The target is Altered inheritance of mitochondria protein 19 from Mucorales, possibly just one domain of it: MTDNLFERIDKQSESPYPVWALSAFNLATVPASFRNAPGLPHPIVSIAFSAIFAGAGYVVNTGDSDNGSGIATAWGLSWAFLHAKKAILSRKPLPLALLGAVTVNTYIYGKKTLKVNGYL

The starting binder is a nanobody, numbered sequentially along its chain: QVQLQESGGGLVQAGGSLRLSCAASGNISGIDAVGWYRQAPGKERELVAGILISGGTYYADSVKGRFTISRDNAKNTVYLQMNSLKPEDTAVYYCAVRKFDLDDLGNDYKYWGQGTQVTVSS

This is the structural model for those sequences.
Amino acid sequence: MTDNLFERIDKQSESPYPVWALSAFNLATVPASFRNAPGLPHPIVSIAFSAIFAGAGYVVNTGDSDNGSGIATAWGLSWAFLHAKKAILSRKPLPLALLGAVTVNTYIYGKKTLKVNGYL
Amino acid sequence: QVQLQESGGGLVQAGGSLRLSCAASGNISGIDAVGWYRQAPGKERELVAGILISGGTYYADSVKGRFTISRDNAKNTVYLQMNSLKPEDTAVYYCAVRKFDLDDLGNDYKYWGQGTQVTVSS
């Protein structure tokens, strides 16, 4: 077997689909956020992150996965800094699933970003 | 800071009507939703009706068709018209607002009034 888990993760950072899926997930939580479902970001904030992640995926899709990964990483970390505590404390499936998706995305694209900048 | 004052509660017979008012004052910029909640003794607070800054409205199934939420932007006041009241509607009714605030980017209703008692007798 010539592939291993880390090689598969590296290939995912060249694809826009993980960050586009995260964009769609953020957007899909907006109706619940308007109805004050616990542990979610403000609806305007969720729409803004969805747009940012869609843009990151577009940059990756044009072949510029170095800059696209940087965008996804920076804003994934920002999402976690702003919302992770409330998501964890809510103990509800939806905000926890969103936090999980952000974490996985940030790991995938963050690994690429660290490689590009010479830290890995 | 947002200050909320509810009024219009009281005792009414079943089938009757009341109109609750919620007047907002203070720093009201950034308010994007107003909600009416109610809490009966020994029960959790529940969202009864809400109105978005866009004009969209929400009603709980238990009150749909009987309660109407509306807004007077000139007076910074939100109204809840409660018609065909039932004894099950007896509760303390709270006005709450959600505000976009850079200090907290969550979706929580942060500002609450002190509540007004609504009692529906049979």
């Amino acid at each position: 077997m010539t592939d291993n888990l880390f090689e598969r993760i590296d290939k995912q950072s060249e694809s826009p689909y993980p960050v586009w899926a995260l964009s769609a997930f953020n957007l899909a939580t907006v109706p619940a956020s308007f109805r004050n479902a616990p542990g979610l970001p403000h609806p305007i904030v969720s729409i803004a992150f969805s747009a940012i992640f869609a843009g990151a995926g577009y940059v990756v899709n044009t072949g510029d996965s170095d800059n696209g990964s940087g965008i996804a990483t920076a804003w994934g970390l920002s999402w976690a800094f702003l919302h992770a505590k409330k998501a964890i404390l809510s103990r509800k499936p939806l905000p926890l699933a969103l936090l999980g998706a952000v974490t996985v995305n940030t790991y995938i694209y963050g690994k690429k970003t660290l490689k590009v900048n010479g830290y890995l | 800071q947002v200050q909320l004052q509810e009024s219009g509660g009281g005792l009414v017979q079943a089938g009757g009507s009341l109109r609750l008012s919620c007047a907002a004052s203070g720093n009201i910029s950034g308010i994007d939703a107003v909600g009416w909640y109610r809490q009966a003794p020994g029960k959790e607070r529940e969202l009864v009706a809400g109105i978005l800054i866009s004009g969209g409205t929400y009603y709980a199934d238990s009150v749909k068709g009987r309660f109407t939420i509306s807004r007077d932007n000139a007076k910074n006041t939100v109204y809840l018209q409660m018609n065909s009241l039932k004894p099950e509607d007896t509760a303390v009714y709270y006005c709450a607002v959600r505000k976009f605030d850079l200090d907290d980017l969550g979706n929580d209703y942060k500002y609450w009034g002190q509540g007004t008692q609504v009692t529906v007798s049979s």

All structures and binding outcomes here are computed, and none has been tested by experiment.

We begin with three mutations in the binder's CDR3: phenylalanine 100 to leucine, asparagine 107 to serine and aspartate 108 to serine. Together they are predicted to weaken binding. Originally, Phe100 rests on the target's His42, Asn107 hydrogen-bonds to the target backbone at Ser33 and Ala37, and Asp108 forms a salt bridge with the target's Lys86. The smaller replacements may fall short of these partners, but the mutant has no reliable pose to inspect.

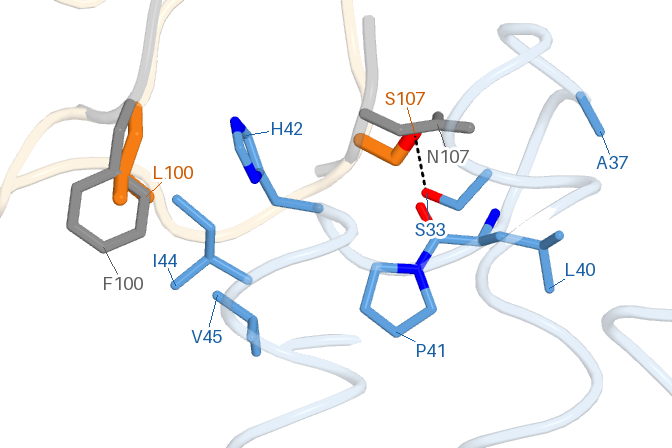
Asparagine 107 to serine and phenylalanine 100 to leucine near target Ser33, Ala37 and His42, with old side chains gray, new ones orange and target residues blue. Here and below, any dashes link polar atoms that lie close in one sampled model; only those that persist from model to model count as bonds in the text.

Next, CDR3 lysine 99 to threonine leaves predicted binding essentially unchanged. Either side chain only grazes the target's His42, although the binder's neighboring Arg98 loses its contacts with target Phe34. We keep the starting design.

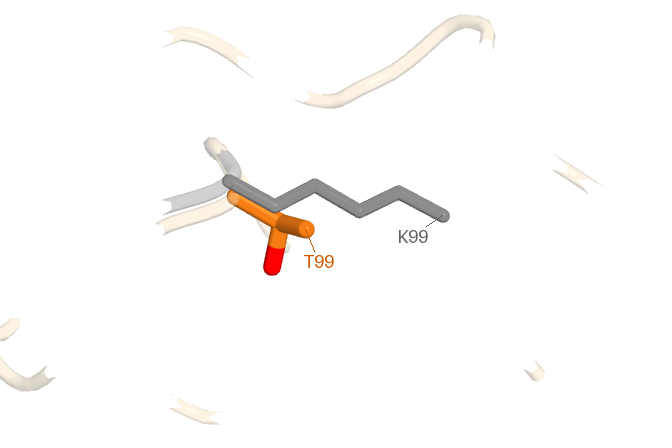
Lysine 99 to threonine, with no target residue near enough to be drawn.

With asparagine 107 to tyrosine alone, predicted binding is reduced. The binder's Asn107 nestles against target Ser33, Asn36 and Leu40 while bonding to the backbone there. A bulky ring probably cannot do the job of that compact amide, and no convincing complex emerges.

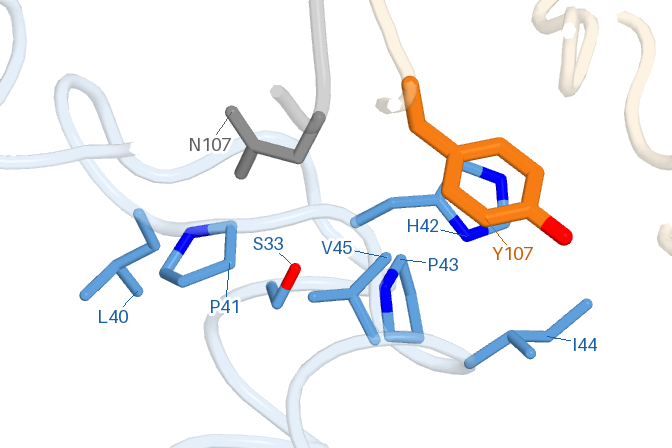
Asparagine 107 to tyrosine, overlaid on the earlier pose near target Ser33, Leu40 and His42.

Changing CDR3 tyrosine 109 to threonine gives a poorer predicted binder. The tyrosine lies against the target's Asn36, and threonine presumably offers too little surface to replace it, though the mutant's placement is uncertain.

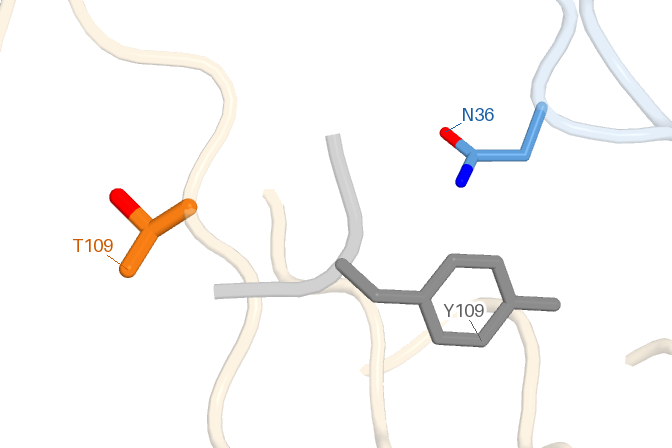
Tyrosine 109 to threonine, overlaid on the earlier pose beside target Asn36.

Now take leucine 52 to isoleucine and tyrosine 58 to phenylalanine in CDR2, with glycine 106 to serine in CDR3. This combination is predicted to strengthen binding. Positions 52 and 58 still lean on target Phe34 and Arg35, respectively. Where glycine hardly met the target, Ser106 now touches and hydrogen-bonds to its Lys86. That is a plausible source of the gain, but no mutant isolates it. All three carry forward as the best design so far.

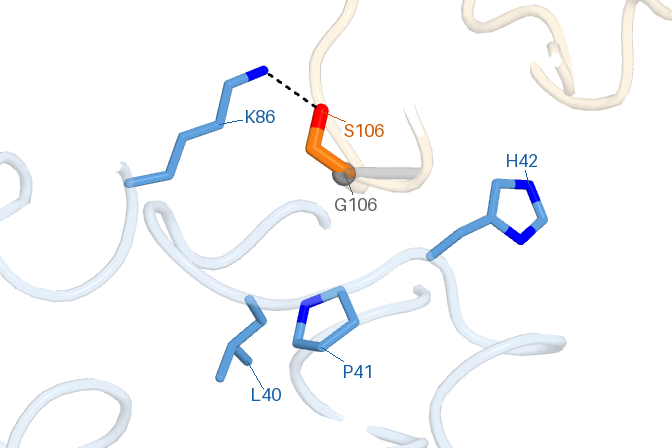
Glycine 106 to serine beside target Leu40, Pro41, His42 and Lys86.

On that design we make aspartate 32 to serine in CDR1, plus aspartate 104 to asparagine and tyrosine 109 to serine in CDR3. By the model, the mutant is far less likely to bind. Asp32 had hydrogen-bonded to target His42, Asp104 had paired with Lys86, and Tyr109 had covered Asn36. Lost charge or the lost ring could each matter, and without a trustworthy pose we cannot separate them.

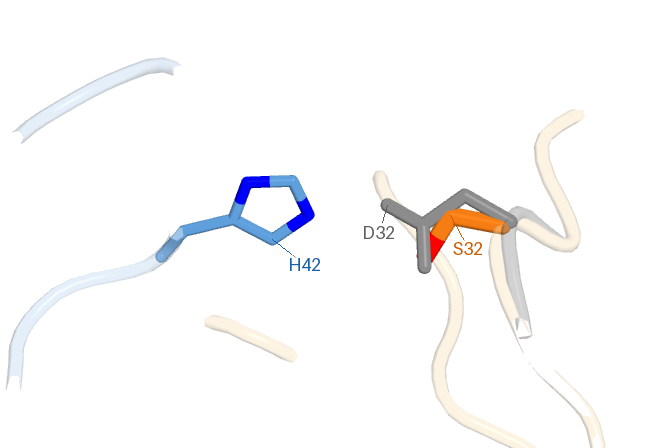
Aspartate 32 to serine, overlaid on the earlier pose beside target His42.

Phenylalanine 58 to glycine is predicted to weaken binding severely. The ring had pressed against the target's Arg35, a natural partner for an aromatic face. Glycine removes that surface and may also loosen CDR2, and the model finds no settled arrangement.

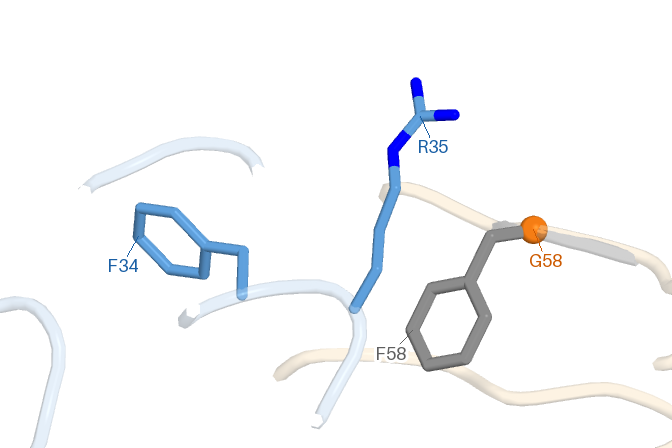
Phenylalanine 58 to glycine, overlaid on the earlier pose near target Phe34 and Arg35.

With CDR3 arginine 98 to leucine, predicted binding is greatly improved. Arginine had hydrogen-bonded to the target's Ser33 backbone and lain against His42 and Pro43. Leucine gives up the bond, keeps those neighbors and adds Phe34. Around it, binder Ala33 meets target Phe34, Phe100 reaches target Ile44, and Tyr109 hydrogen-bonds to the Phe34 backbone. The likely lesson is that this ring-lined patch prefers a compact hydrophobic group to a long, charged one. This becomes the best design so far.

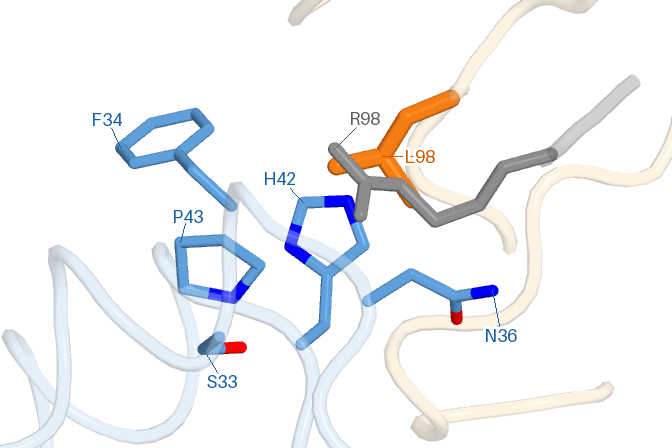
Arginine 98 to leucine among target Ser33, Phe34, His42 and Pro43.

Pairing CDR2 tyrosine 59 to glutamate with lysine 99 to proline makes a much poorer predicted binder. The old residues only skim target Arg35 and His42, so their contacts do not explain it, and the new pose is unreliable. Proline might distort CDR3, but we cannot single it out.

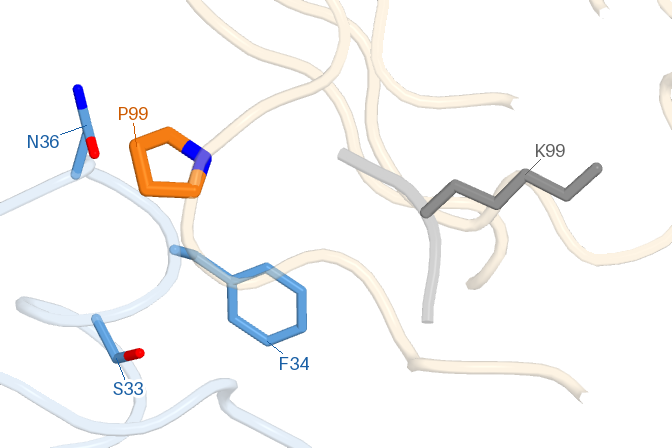
Lysine 99 to proline, overlaid on the earlier pose near target Ser33, Phe34 and Asn36.

For lysine 99 to phenylalanine with aspartate 108 to valine, predicted binding is sharply reduced. In the best design so far, Lys99 just brushes target His42, and Asp108 brushes Asn36 and Lys86. Removing an acid near that lysine may hurt, but such light contacts say little, and the mutant cannot be placed with confidence.

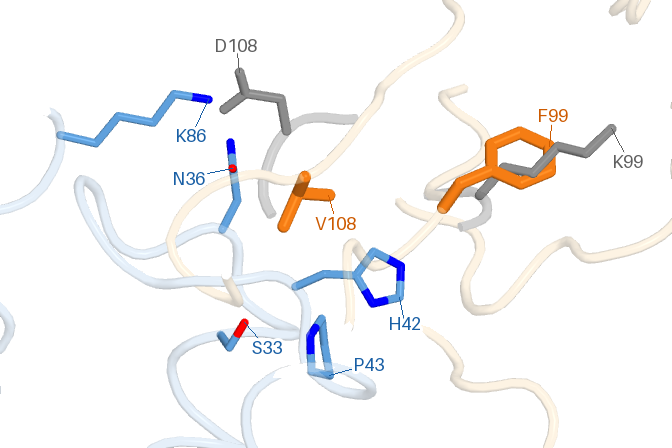
Aspartate 108 to valine and lysine 99 to phenylalanine, overlaid on the earlier pose near target Asn36, His42 and Lys86.

CDR3 lysine 110 to alanine leaves the nanobody much less likely to bind, by the model. No dependable pose results, yet Lys110 had no lasting contact with the target. The interface offers no explanation; perhaps the lysine supports the loop's shape.

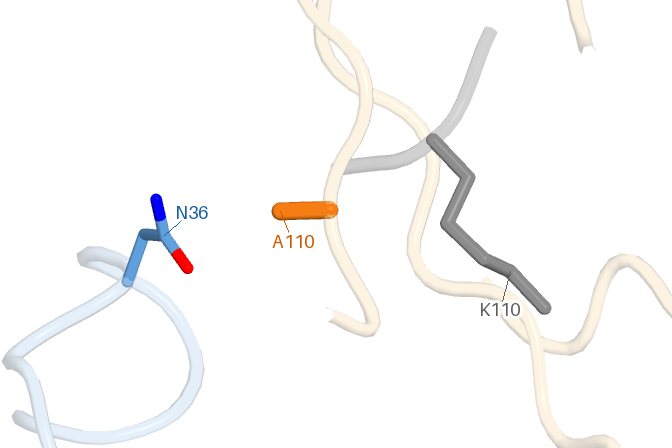
Lysine 110 to alanine, with target Asn36 nearby.

Then come aspartate 32 to glutamine and lysine 99 to histidine, and predicted binding is improved. Gln32 loses the aspartate's hydrogen bond to target His42 but still sits against His42 and Ile44. Position 99, previously marginal, now hydrogen-bonds to His42 through its backbone, so the benefit may come from how the loop sits. We cannot divide the credit, and both mutations join the best design so far.

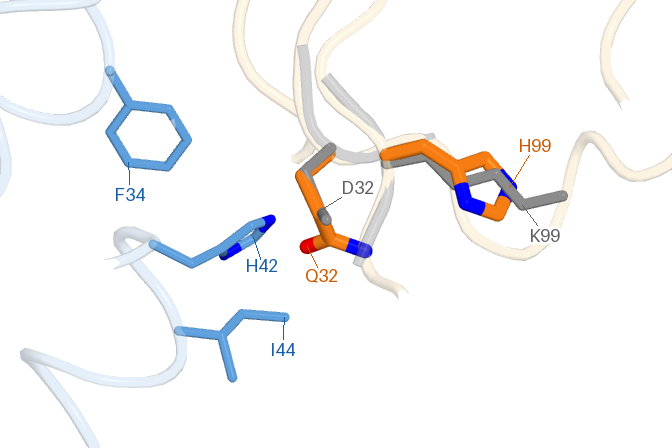
Aspartate 32 to glutamine and lysine 99 to histidine near target Phe34, His42 and Ile44.

Glutamine 32 to aspartate, isoleucine 52 to valine and asparagine 107 to aspartate together are predicted to weaken binding greatly. Gln32 had touched target His42 and Ile44, and Ile52 had touched Phe34. No firm pose shows what replaces these contacts, but unlike Asn107, a charged aspartate cannot donate side-chain hydrogen bonds to the target backbone, which is one possible cause.

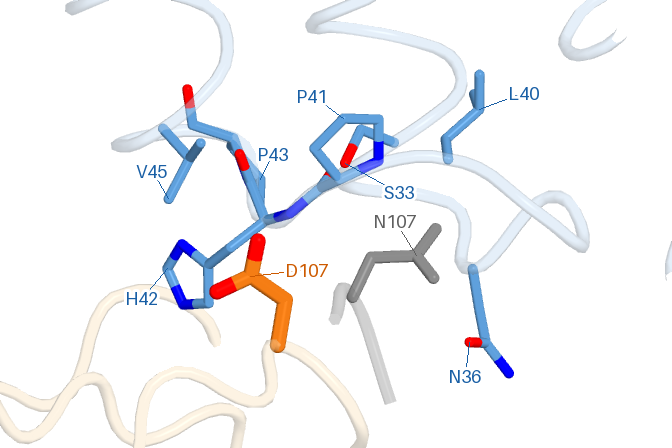
Asparagine 107 to aspartate, overlaid on the earlier pose near target Ser33, Asn36 and Leu40.

Restoring three starting residues, with glutamine 32 to aspartate, isoleucine 52 to leucine and leucine 98 to arginine, yields a far poorer predicted binder. Hydrogen bonds return, from Asp32 to target His42 and from Arg98 to the Ser33 and Phe34 backbone. Leu52 still meets Phe34, but binder Ala33 and Phe58 lose it, and framework Leu47 loses target Arg35. Close packing seems worth more here than those bonds, consistent with the single mutation at 98.

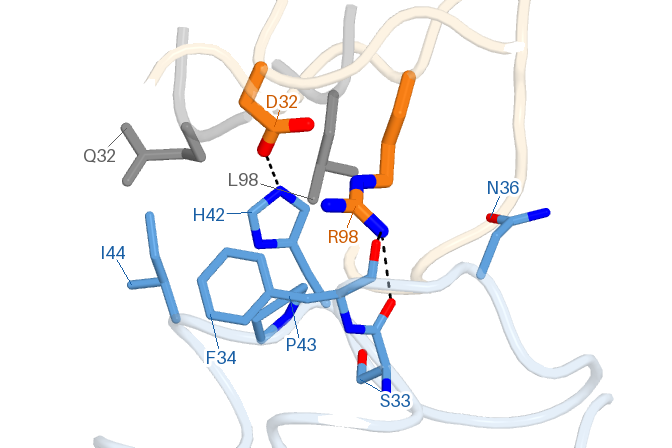
Leucine 98 to arginine and glutamine 32 to aspartate near target Ser33, Phe34, His42 and Ile44.

With tyrosine 59 to arginine and tyrosine 109 to isoleucine, predicted binding is heavily reduced. Tyr59 had only grazed target Arg35, whereas Tyr109 had covered Asn36 and bonded to the Phe34 backbone. Neither replacement holds a steady contact. The binder shifts, losing the hydrogen bonds from framework Tyr37 to target Asn36 and from His99 to target His42. The missing ring at 109 is a reasonable suspect, given the threonine result.

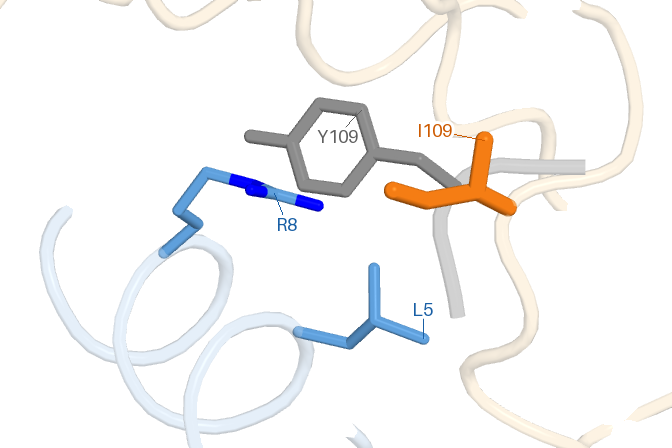
Tyrosine 109 to isoleucine, with the old binder overlaid on the new pose near target Leu5 and Arg8.

The mutant combining isoleucine 52 to valine, phenylalanine 58 to tryptophan and CDR3 leucine 105 to isoleucine is far less likely to bind, by the model. Ile52 and Phe58 had shared target Phe34, while Leu105 had rested on Val45 and Leu82 and made a backbone hydrogen bond with His42. All the replacements are hydrophobic, so shape may be the trouble, though no credible pose confirms this.

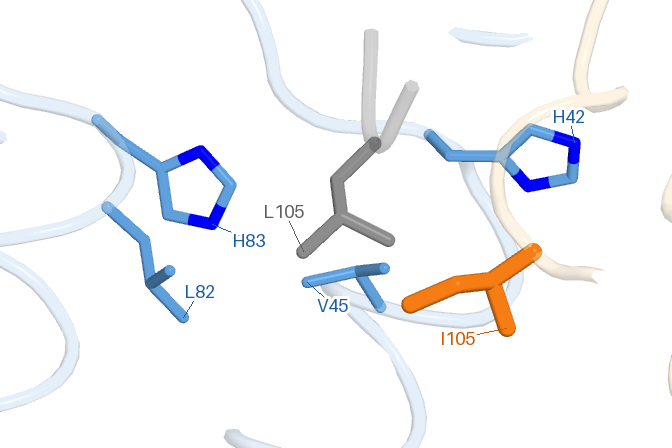
Leucine 105 to isoleucine, overlaid on the earlier pose near target His42, Val45 and Leu82.

The best design overall, a far better predicted binder than the start and with a confidently modelled interface, carries Gln32, Ile52, Phe58, Leu98, His99 and Ser106: QVQLQESGGGLVQAGGSLRLSCAASGNISGIQAVGWYRQAPGKERELVAGIIISGGTFYADSVKGRFTISRDNAKNTVYLQMNSLKPEDTAVYYCAVLHFDLDDLSNDYKYWGQGTQVTVSS

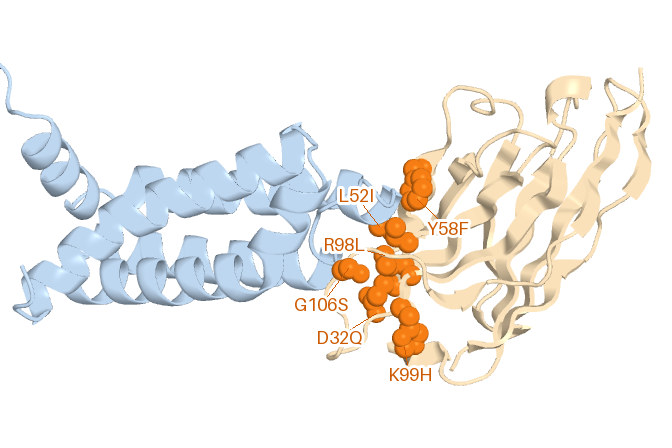
The final complex, with the target pale blue, the binder pale orange and side chains that differ from the start as orange spheres.

So what does this target want? The predictions favor close, largely nonpolar packing from its Phe34 to its Val45. The clearest preference is for leucine over arginine at binder position 98, against Phe34, His42 and Pro43. An aromatic ring at 58 covers Phe34 and Arg35, helped by Ala33, Leu47 and Ile52. Gln32 and Phe100 cover His42 and Ile44, and Leu105 meets Val45 and Leu82.

Around that packing, the predictions favor well-placed polar groups: a small amide at binder 107 and tyrosine at 109 for the target's backbone, Tyr37 for its Asn36, and Ser106 and Asp108 beside its Lys86. They argue against a bulky ring at 107, stripping the rings from 58 or 109, and trading packing for extra hydrogen bonds. They also favor keeping the binder's Lys110, even though it makes no steady contact with the target.